Biochemist: The target is a WD40 repeat domain-containing protein from Actinomycetes, possibly just one domain: DNTRILTGSNDNTARIWDATTGQPIHQLTGHTGWVRSVAWSPDNTRILTGSNDNTARIWDATTRKLLRRLPRSASTVNALTWSPDNTRILTGSNDNTARIWDATTGQPIHQLTGHT

The starting binder is a nanobody, numbered sequentially along its chain: QVQLVETGGGLVQAGGSLRLSCAASGRTLSTLIMAWFRQAPGTEREFVALIFISGNAIYADSVKGRFVISRDNDKNMAYLQMNSLKSEDTAIYYCGAVVRGGSITFGDPGDYDYWGQGTQVTVSS

Computed backbone of the complex, before any changes:
């Protein structure tokens, strides 16, 4: 039973660490801005990243390959969550927009706008 | 089954230092990943630092170079040494711990199993 820790970084990467040893195991590269928000899928098979480059990306947790790049938002993607059944993702950005996406296809399902 | 108690908070002048302590009971620290979070009024609880069981550490960018997290497993204590304090460091500081295996997002308070009640740090200008 291995504990893994997922981090985002101002070096534009997300990293996976062995939680016992503190040694880095894997690095996710491709973002062109700080990775501000990261999340494991509930089944631990995928990783979701949000960045100052205004994109969210979905990665295969085992192969570390990019699976989807979600359409670019107007500003930093700073909030990320998966639905418990692994089928949906929610993204939030600094422009007070939240969006719900199909986690397999990357297609938008719903947009919620905030105020202020 | 794990209880965490923070101590060491208080009022300090900007540029000063404080050392926070987190005493654990109910389980030895040698099996726990420990972290500090902080919460200023009107904000969400934010990550400050995490220390792996091995002693290696990860820091939030805002505190890197100023704060040092450490652990003393024999005393069942974790610490946060806070140097070069700024007014924006004013917050309630919480010690958190993770026991379970699995995949953990470092900055997500919901991934931590146990929390202390917090200790207030106030940095005056």
């Amino acid at each position: 039973d291995n504990t893994r820790i997922l981090t985002g970084s101002n070096d534009n990467t997300a990293r996976i660490w062995d939680a016992t040893t503190g040694q880095p195991i894997h690095q996710l590269t491709g973002h062109t801005g700080w990775v501000r928000s990261v999340a494991w899928s509930p089944d631990n098979t995928r990783i979701l990243t949000g960045s100052n480059d205004n994109t969210a990306r979905i990665w295969d947790a085992t192969t570390r390959k990019l699976l989807r790049r979600l359409p670019r938002s107007a500003s930093t993607v700073n909030a990320l969550t998966w639905s418990p059944d692994n089928t949906r993702i929610l993204t939030g950005s600094n422009d007070n927009t939240a969006r719900i996406w199909d986690a397999t296809t990357g297609q938008p399902i719903h947009q919620l706008t905030g105020h202020t | 089954q794990v209880q965490l108690v923070e101590t060491g908070g208080g009022l300090v002048q900007a540029g000063g230092s404080l050392r926070l302590s987190c005493a654990a009971s109910g389980r030895t620290l040698s099996t726990l990943i420990m972290a500090w979070f902080r919460q200023a009024p009107g904000t969400e609880r934010e990550f400050v630092a995490l220390i792996f069981i091995s002693g290696n550490a990860i820091y939030a960018d805002s505190v890197k170079g100023r704060f040092v997290i450490s652990r003393d497993n024999d005393k069942n204590m974790a610490y946060l040494q806070m140097n070069s304090l700024k007014s924006e460091d004013t917050a309630i500081y919480y010690c958190g711990a993770v026991v379970r295996g699995g995949s953990i997002t470092f900055g997500d308070p919901g991934d931590y199993d146990y929390w202390g009640q917090g200790t207030q740090v106030t940095v005056s200008s």

Where does it sit?

Structural biologist: Its CDR3 pairs backbone to backbone with the target strand at R4 and L6, and reaches target V38 and W40. CDR2 covers target I5, W17 and the turn from A19 to G22, while CDR1 touches target I5 and A19. However plausible, all these structures and binding effects are computed rather than measured.

Biochemist: In which direction do the binder mutations G101Y and T105I push binding?

Structural biologist: Downward, by prediction. In CDR3, G101 grazes target D1 and T3, and T105 rests against target V38. The mutant has no reliable pose, so contacts cannot separate the two effects.

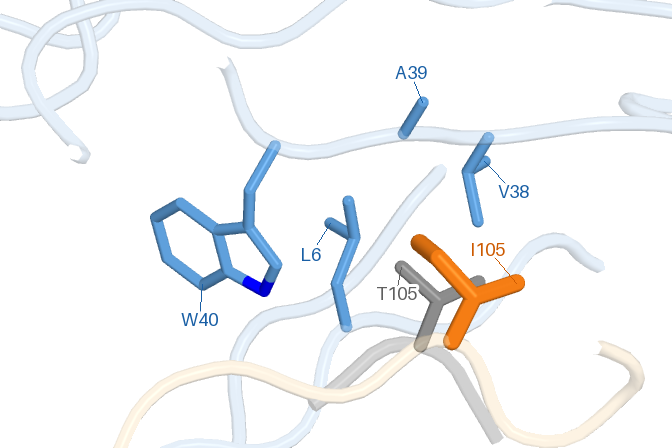
T105I overlaid on the earlier pose near target V38 and W40, with the old side chain gray, the new orange and target residues blue. In every panel, a dashed line is a polar contact in that particular model; the text goes by what most predictions agree on, which may be fewer bonds.

Biochemist: How does the S54N, S103N mutant compare with the running best?

Structural biologist: It is predicted to bind more tightly, and both mutations carry forward. In CDR2, N54 keeps the contacts with target T21 but loses a backbone hydrogen bond to target T20. N103 stays against target W40 and trades a hydrogen bond with target R4 for one with target N44, perhaps through its longer reach. Either mutation could be responsible.

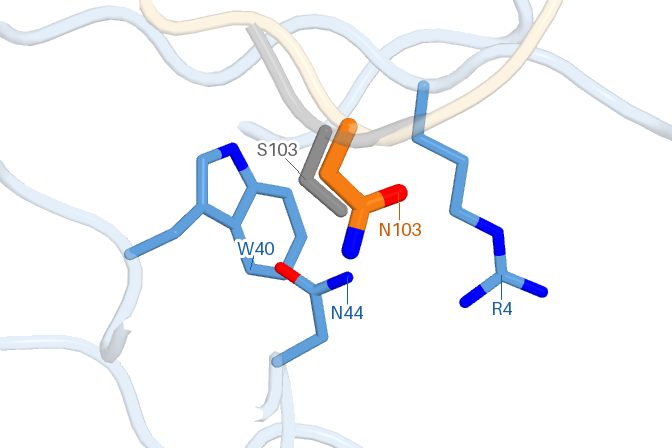
S103N beside target R4, W40 and N44.

Biochemist: What does T105V do to affinity?

Structural biologist: Predicted affinity falls sharply, and no dependable pose emerges. Valine resembles the threonine lying against target V38 but replaces its hydroxyl with a methyl, suggesting that polarity matters here.

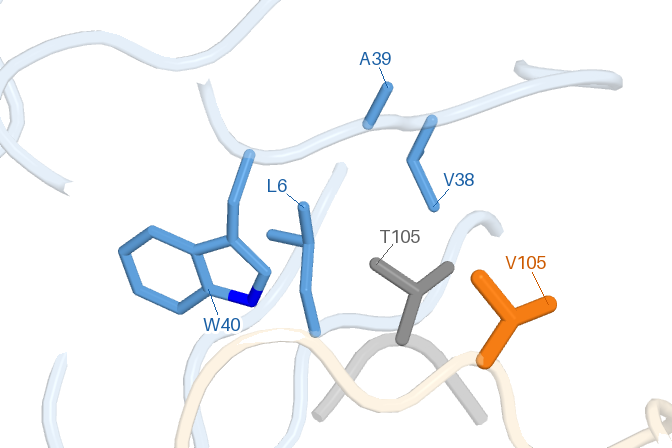
T105V near target V38, A39 and W40.

Biochemist: Your verdict on T105D: tighter, looser or the same?

Structural biologist: Tighter, as modelled, so it stays. Aspartate exchanges contact with target V38 for A39 and hydrogen-bonds to the target W40 backbone, a natural role for a carboxylate. Binder L32, N54 and F106 gain contacts with target T3, G22 and I5 respectively, while binder L50 eases off target I5.

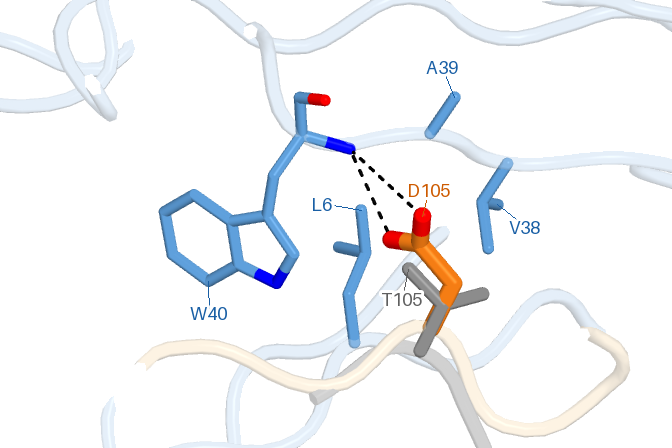
T105D with target V38, A39 and W40.

Biochemist: Which way does G102S move binding?

Structural biologist: Steeply downward in the prediction, with no trustworthy pose. G102 only brushes target T3 and R4 here, so its value may lie in glycine's small size or backbone freedom.

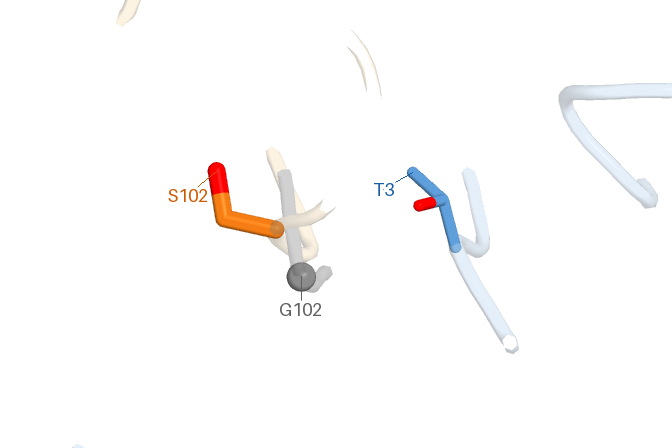
G102S beside target T3.

Biochemist: Describe how D105N binds relative to the running best.

Structural biologist: More tightly, by computation, and it takes over. Asparagine keeps the target A39 contact and W40 backbone bond, and regains target V38. A neutral amide may suit these nonpolar neighbors better than a charge does.

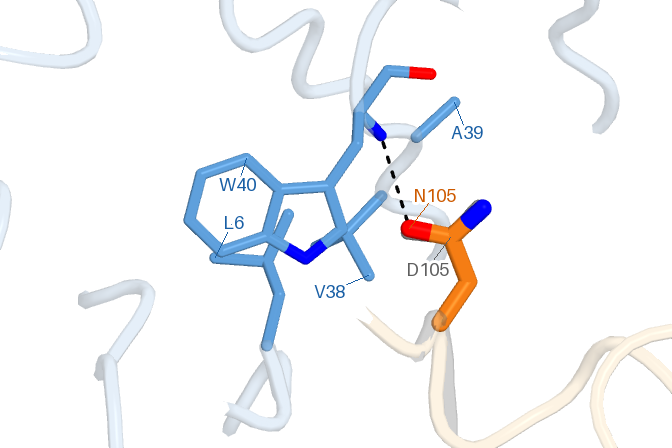
D105N among target L6, V38, A39 and W40.

Biochemist: Evaluate I33V together with G102N.

Structural biologist: Expected affinity drops greatly. In CDR1, the shorter valine holds target I5 but loses target A19. N102 gives up glycine's backbone bond to target R4, and binder L32 and F106 lose target T3 and I5 respectively. This mutant alone cannot apportion the damage.

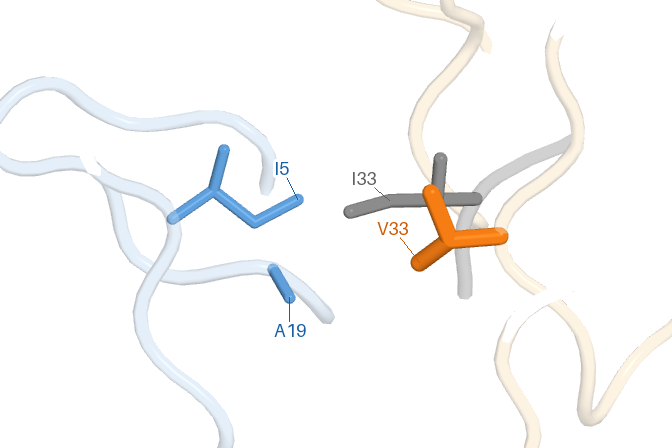
I33V beside target I5 and A19.

Biochemist: Is L32D tighter, looser or the same?

Structural biologist: Looser, the prediction says. This CDR1 leucine leans on target T3, whereas aspartate finds no lasting partner. A short, charged side chain probably replaces that packing poorly.

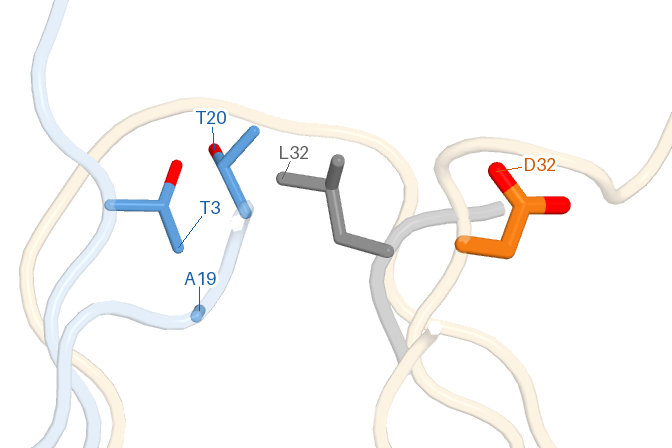
L32D near target T3, A19 and T20.

Biochemist: Where do L32F and I104Q push binding?

Structural biologist: Far downward, as computed, leaving no convincing pose. L32 touches target T3, while I104 lies against target I5 and bonds through its backbone to target R4, L6 and W40. Polar glutamine may unsettle that strand pairing, though the bulkier F32 could also contribute.

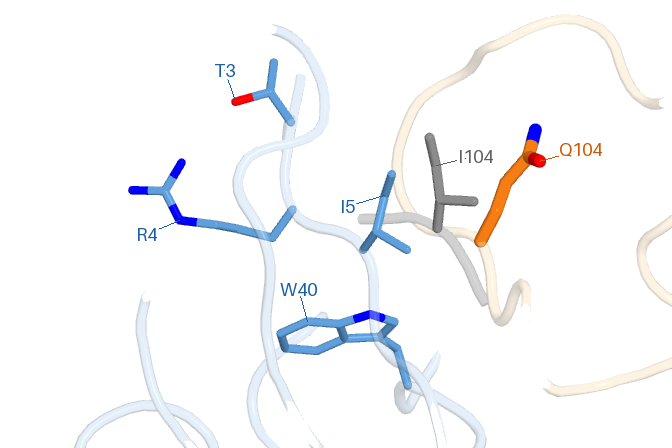
I104Q with target T3, R4, I5 and W40.

Biochemist: How does I104P with Y112F compare with the running best?

Structural biologist: It is predicted to bind much more weakly and cannot be placed reliably. Proline lacks the backbone NH used in strand pairing, making it the likelier cause. Binder Y112 only skims target I5, but its mutation is not tested separately.

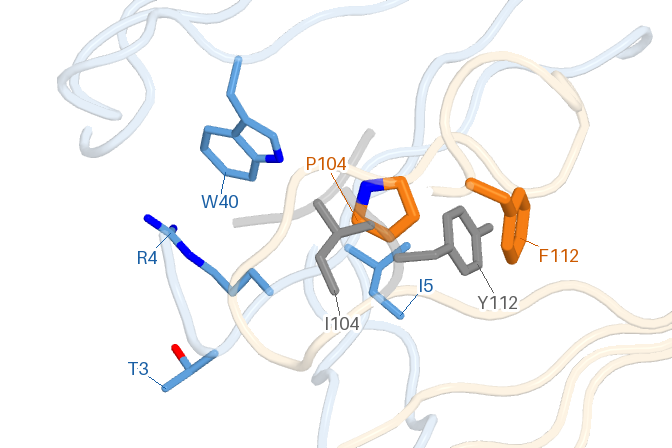
I104P and Y112F near target R4, I5 and W40.

Biochemist: What is the effect of I104V plus F106R on affinity?

Structural biologist: A large predicted decrease, again without a settled pose. F106 spreads over target I5 through G8 and V38, a largely nonpolar patch that probably accommodates arginine badly. Valine also shortens the side chain facing target I5, so both may matter.

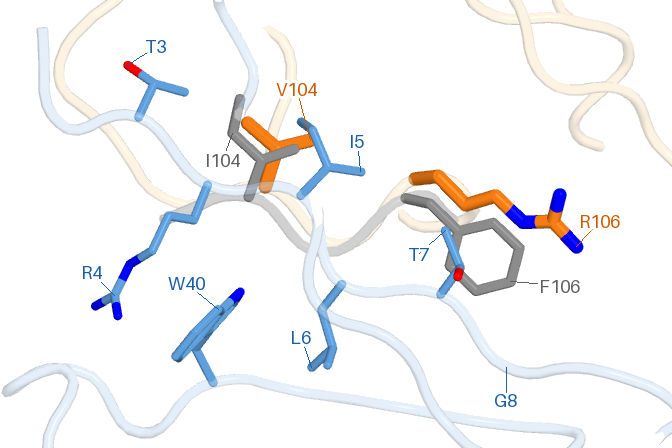
F106R and I104V alongside target T3 through G8 and W40.

Biochemist: Your verdict on L50F with G102S?

Structural biologist: Much looser, as modelled. In CDR2, F50 reaches target I5, and I53 and N54 gain backbone bonds to target A19 and T20. However, S102 loses the backbone bond to target R4, and CDR1 releases target T3, I5 and A19. The gains apparently fail to compensate.

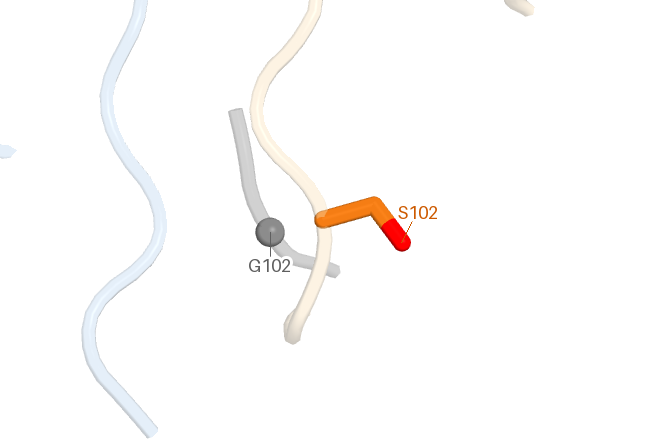
G102S, with no target residue close enough to draw.

Biochemist: In which direction does N54H push binding?

Structural biologist: Strongly downward, by prediction. Asparagine bonds to the backbone of target T21 and G22, while histidine bonds to target T20 instead. Binder L32, D61 and G102 also lose contacts with target T3, W34 and R4 respectively, suggesting that the ring shifts how the nanobody sits.

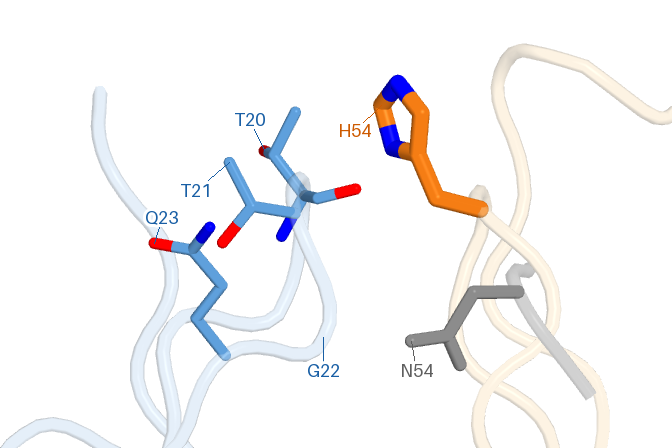
N54H beside target T20, T21, G22 and Q23.

Biochemist: Describe the I33V, N103R mutant against the running best.

Structural biologist: It is expected to bind more tightly, and both mutations are kept. R103 loses the hydrogen bond to target N44 but lies along target R4, W40 and N44 and bonds to the target N2 backbone. That reach may outweigh the like charge of target R4 nearby. V33 loses target A19, which binder L32 picks up, and F106 loses target I5. Neither mutation earns sole credit.

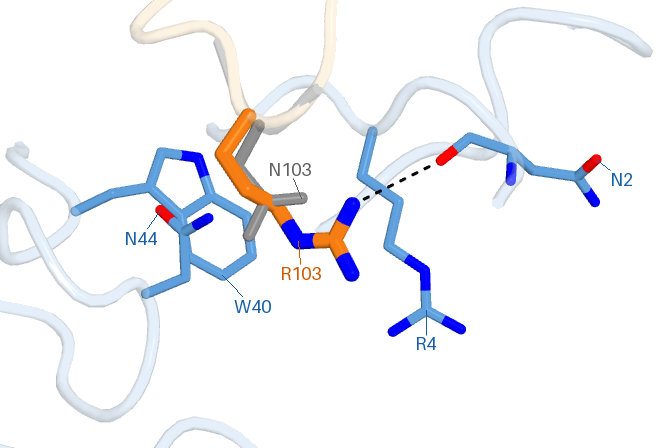
N103R among target N2, R4, W40 and N44.

Biochemist: Evaluate G102S in this background.

Structural biologist: Computed affinity decreases greatly. The backbone bond to target R4 survives, and binder V33 and G101 gain contacts, while L32 loses target T3 and framework K64 loses its bond to target N10. These mixed changes do not readily explain so large a drop.

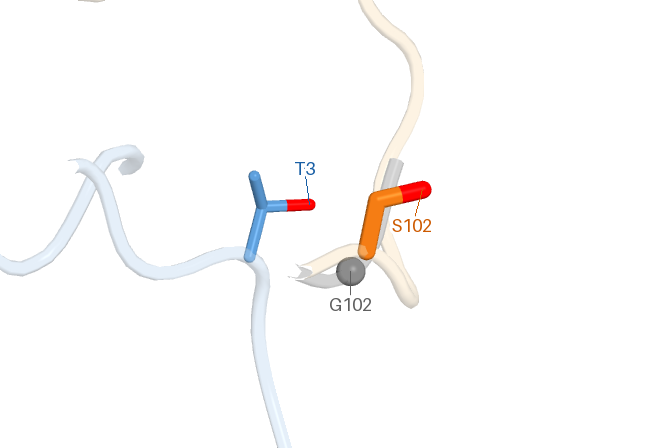
G102S next to target T3.

Biochemist: Tighter, looser or the same for F106V?

Structural biologist: Far looser in the prediction. Valine retains the backbone bond to target L6 and touches target I5 and T7, but loses the ring's packing against target L6 and V38, presumably for lack of reach. Binder I53 and G101 gain contacts, while L32 leaves target T3 and A19, and N54 loses its bond to target G22.

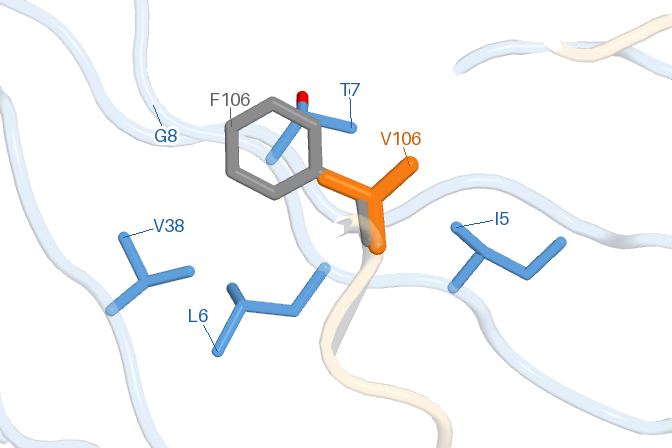
F106V near target I5 through G8 and V38.

Biochemist: Which way does N105F send binding?

Structural biologist: Sharply downward, as predicted, with no credible pose. Asparagine touches target A39 and bonds to the target W40 backbone. A phenyl ring cannot make that bond and may be too bulky.

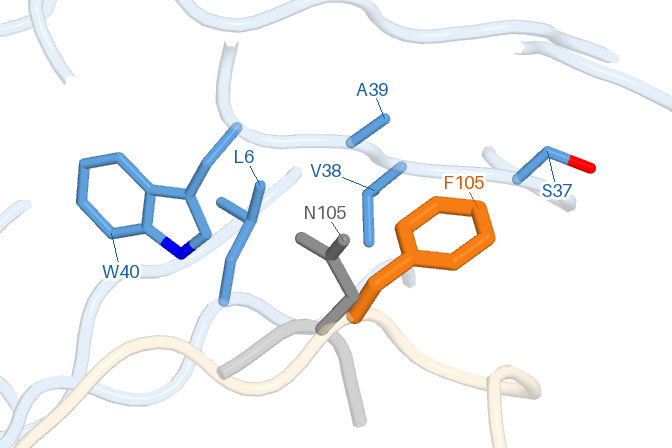
N105F overlaid on the earlier pose near target V38, A39 and W40.

Biochemist: Which design is best overall?

Structural biologist: The one carrying I33V, S54N, S103R and T105N. It has a confidently modelled interface and is predicted to bind far better than the start: QVQLVETGGGLVQAGGSLRLSCAASGRTLSTLVMAWFRQAPGTEREFVALIFINGNAIYADSVKGRFVISRDNDKNMAYLQMNSLKSEDTAIYYCGAVVRGGRINFGDPGDYDYWGQGTQVTVSS

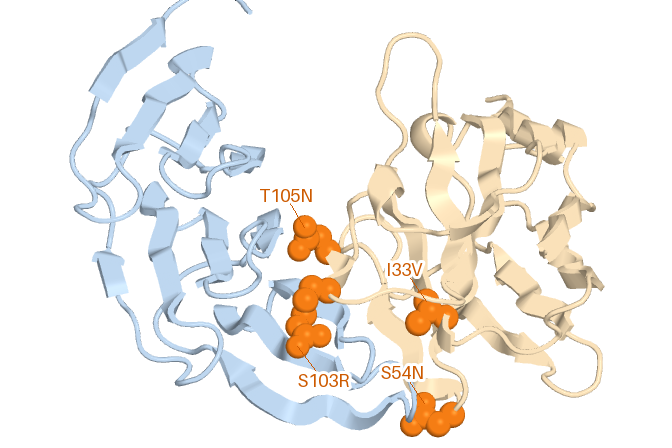
The final complex, with the target pale blue, the binder pale orange and side chains differing from the start as orange spheres.

Biochemist: What does this target want from a binder?

Structural biologist: The predictions favor a CDR3 paired with the target backbone at R4 and L6, with glycine at 102, isoleucine at 104 and an aromatic ring at 106, although 104 is only ever mutated alongside another position. At 105 they favor a compact polar side chain reaching the target W40 backbone, preferably asparagine. Arginine at 103 and asparagine at 54 appear suitable, though each arrives with another mutation. Binder L32, V33, F52 and I58 supply nonpolar packing across target T3, I5, W17 and A19.

The predictions discourage enlarging G102, placing hydrophobic residues at 105, shrinking F106 to valine, and introducing aspartate at 32 or histidine at 54.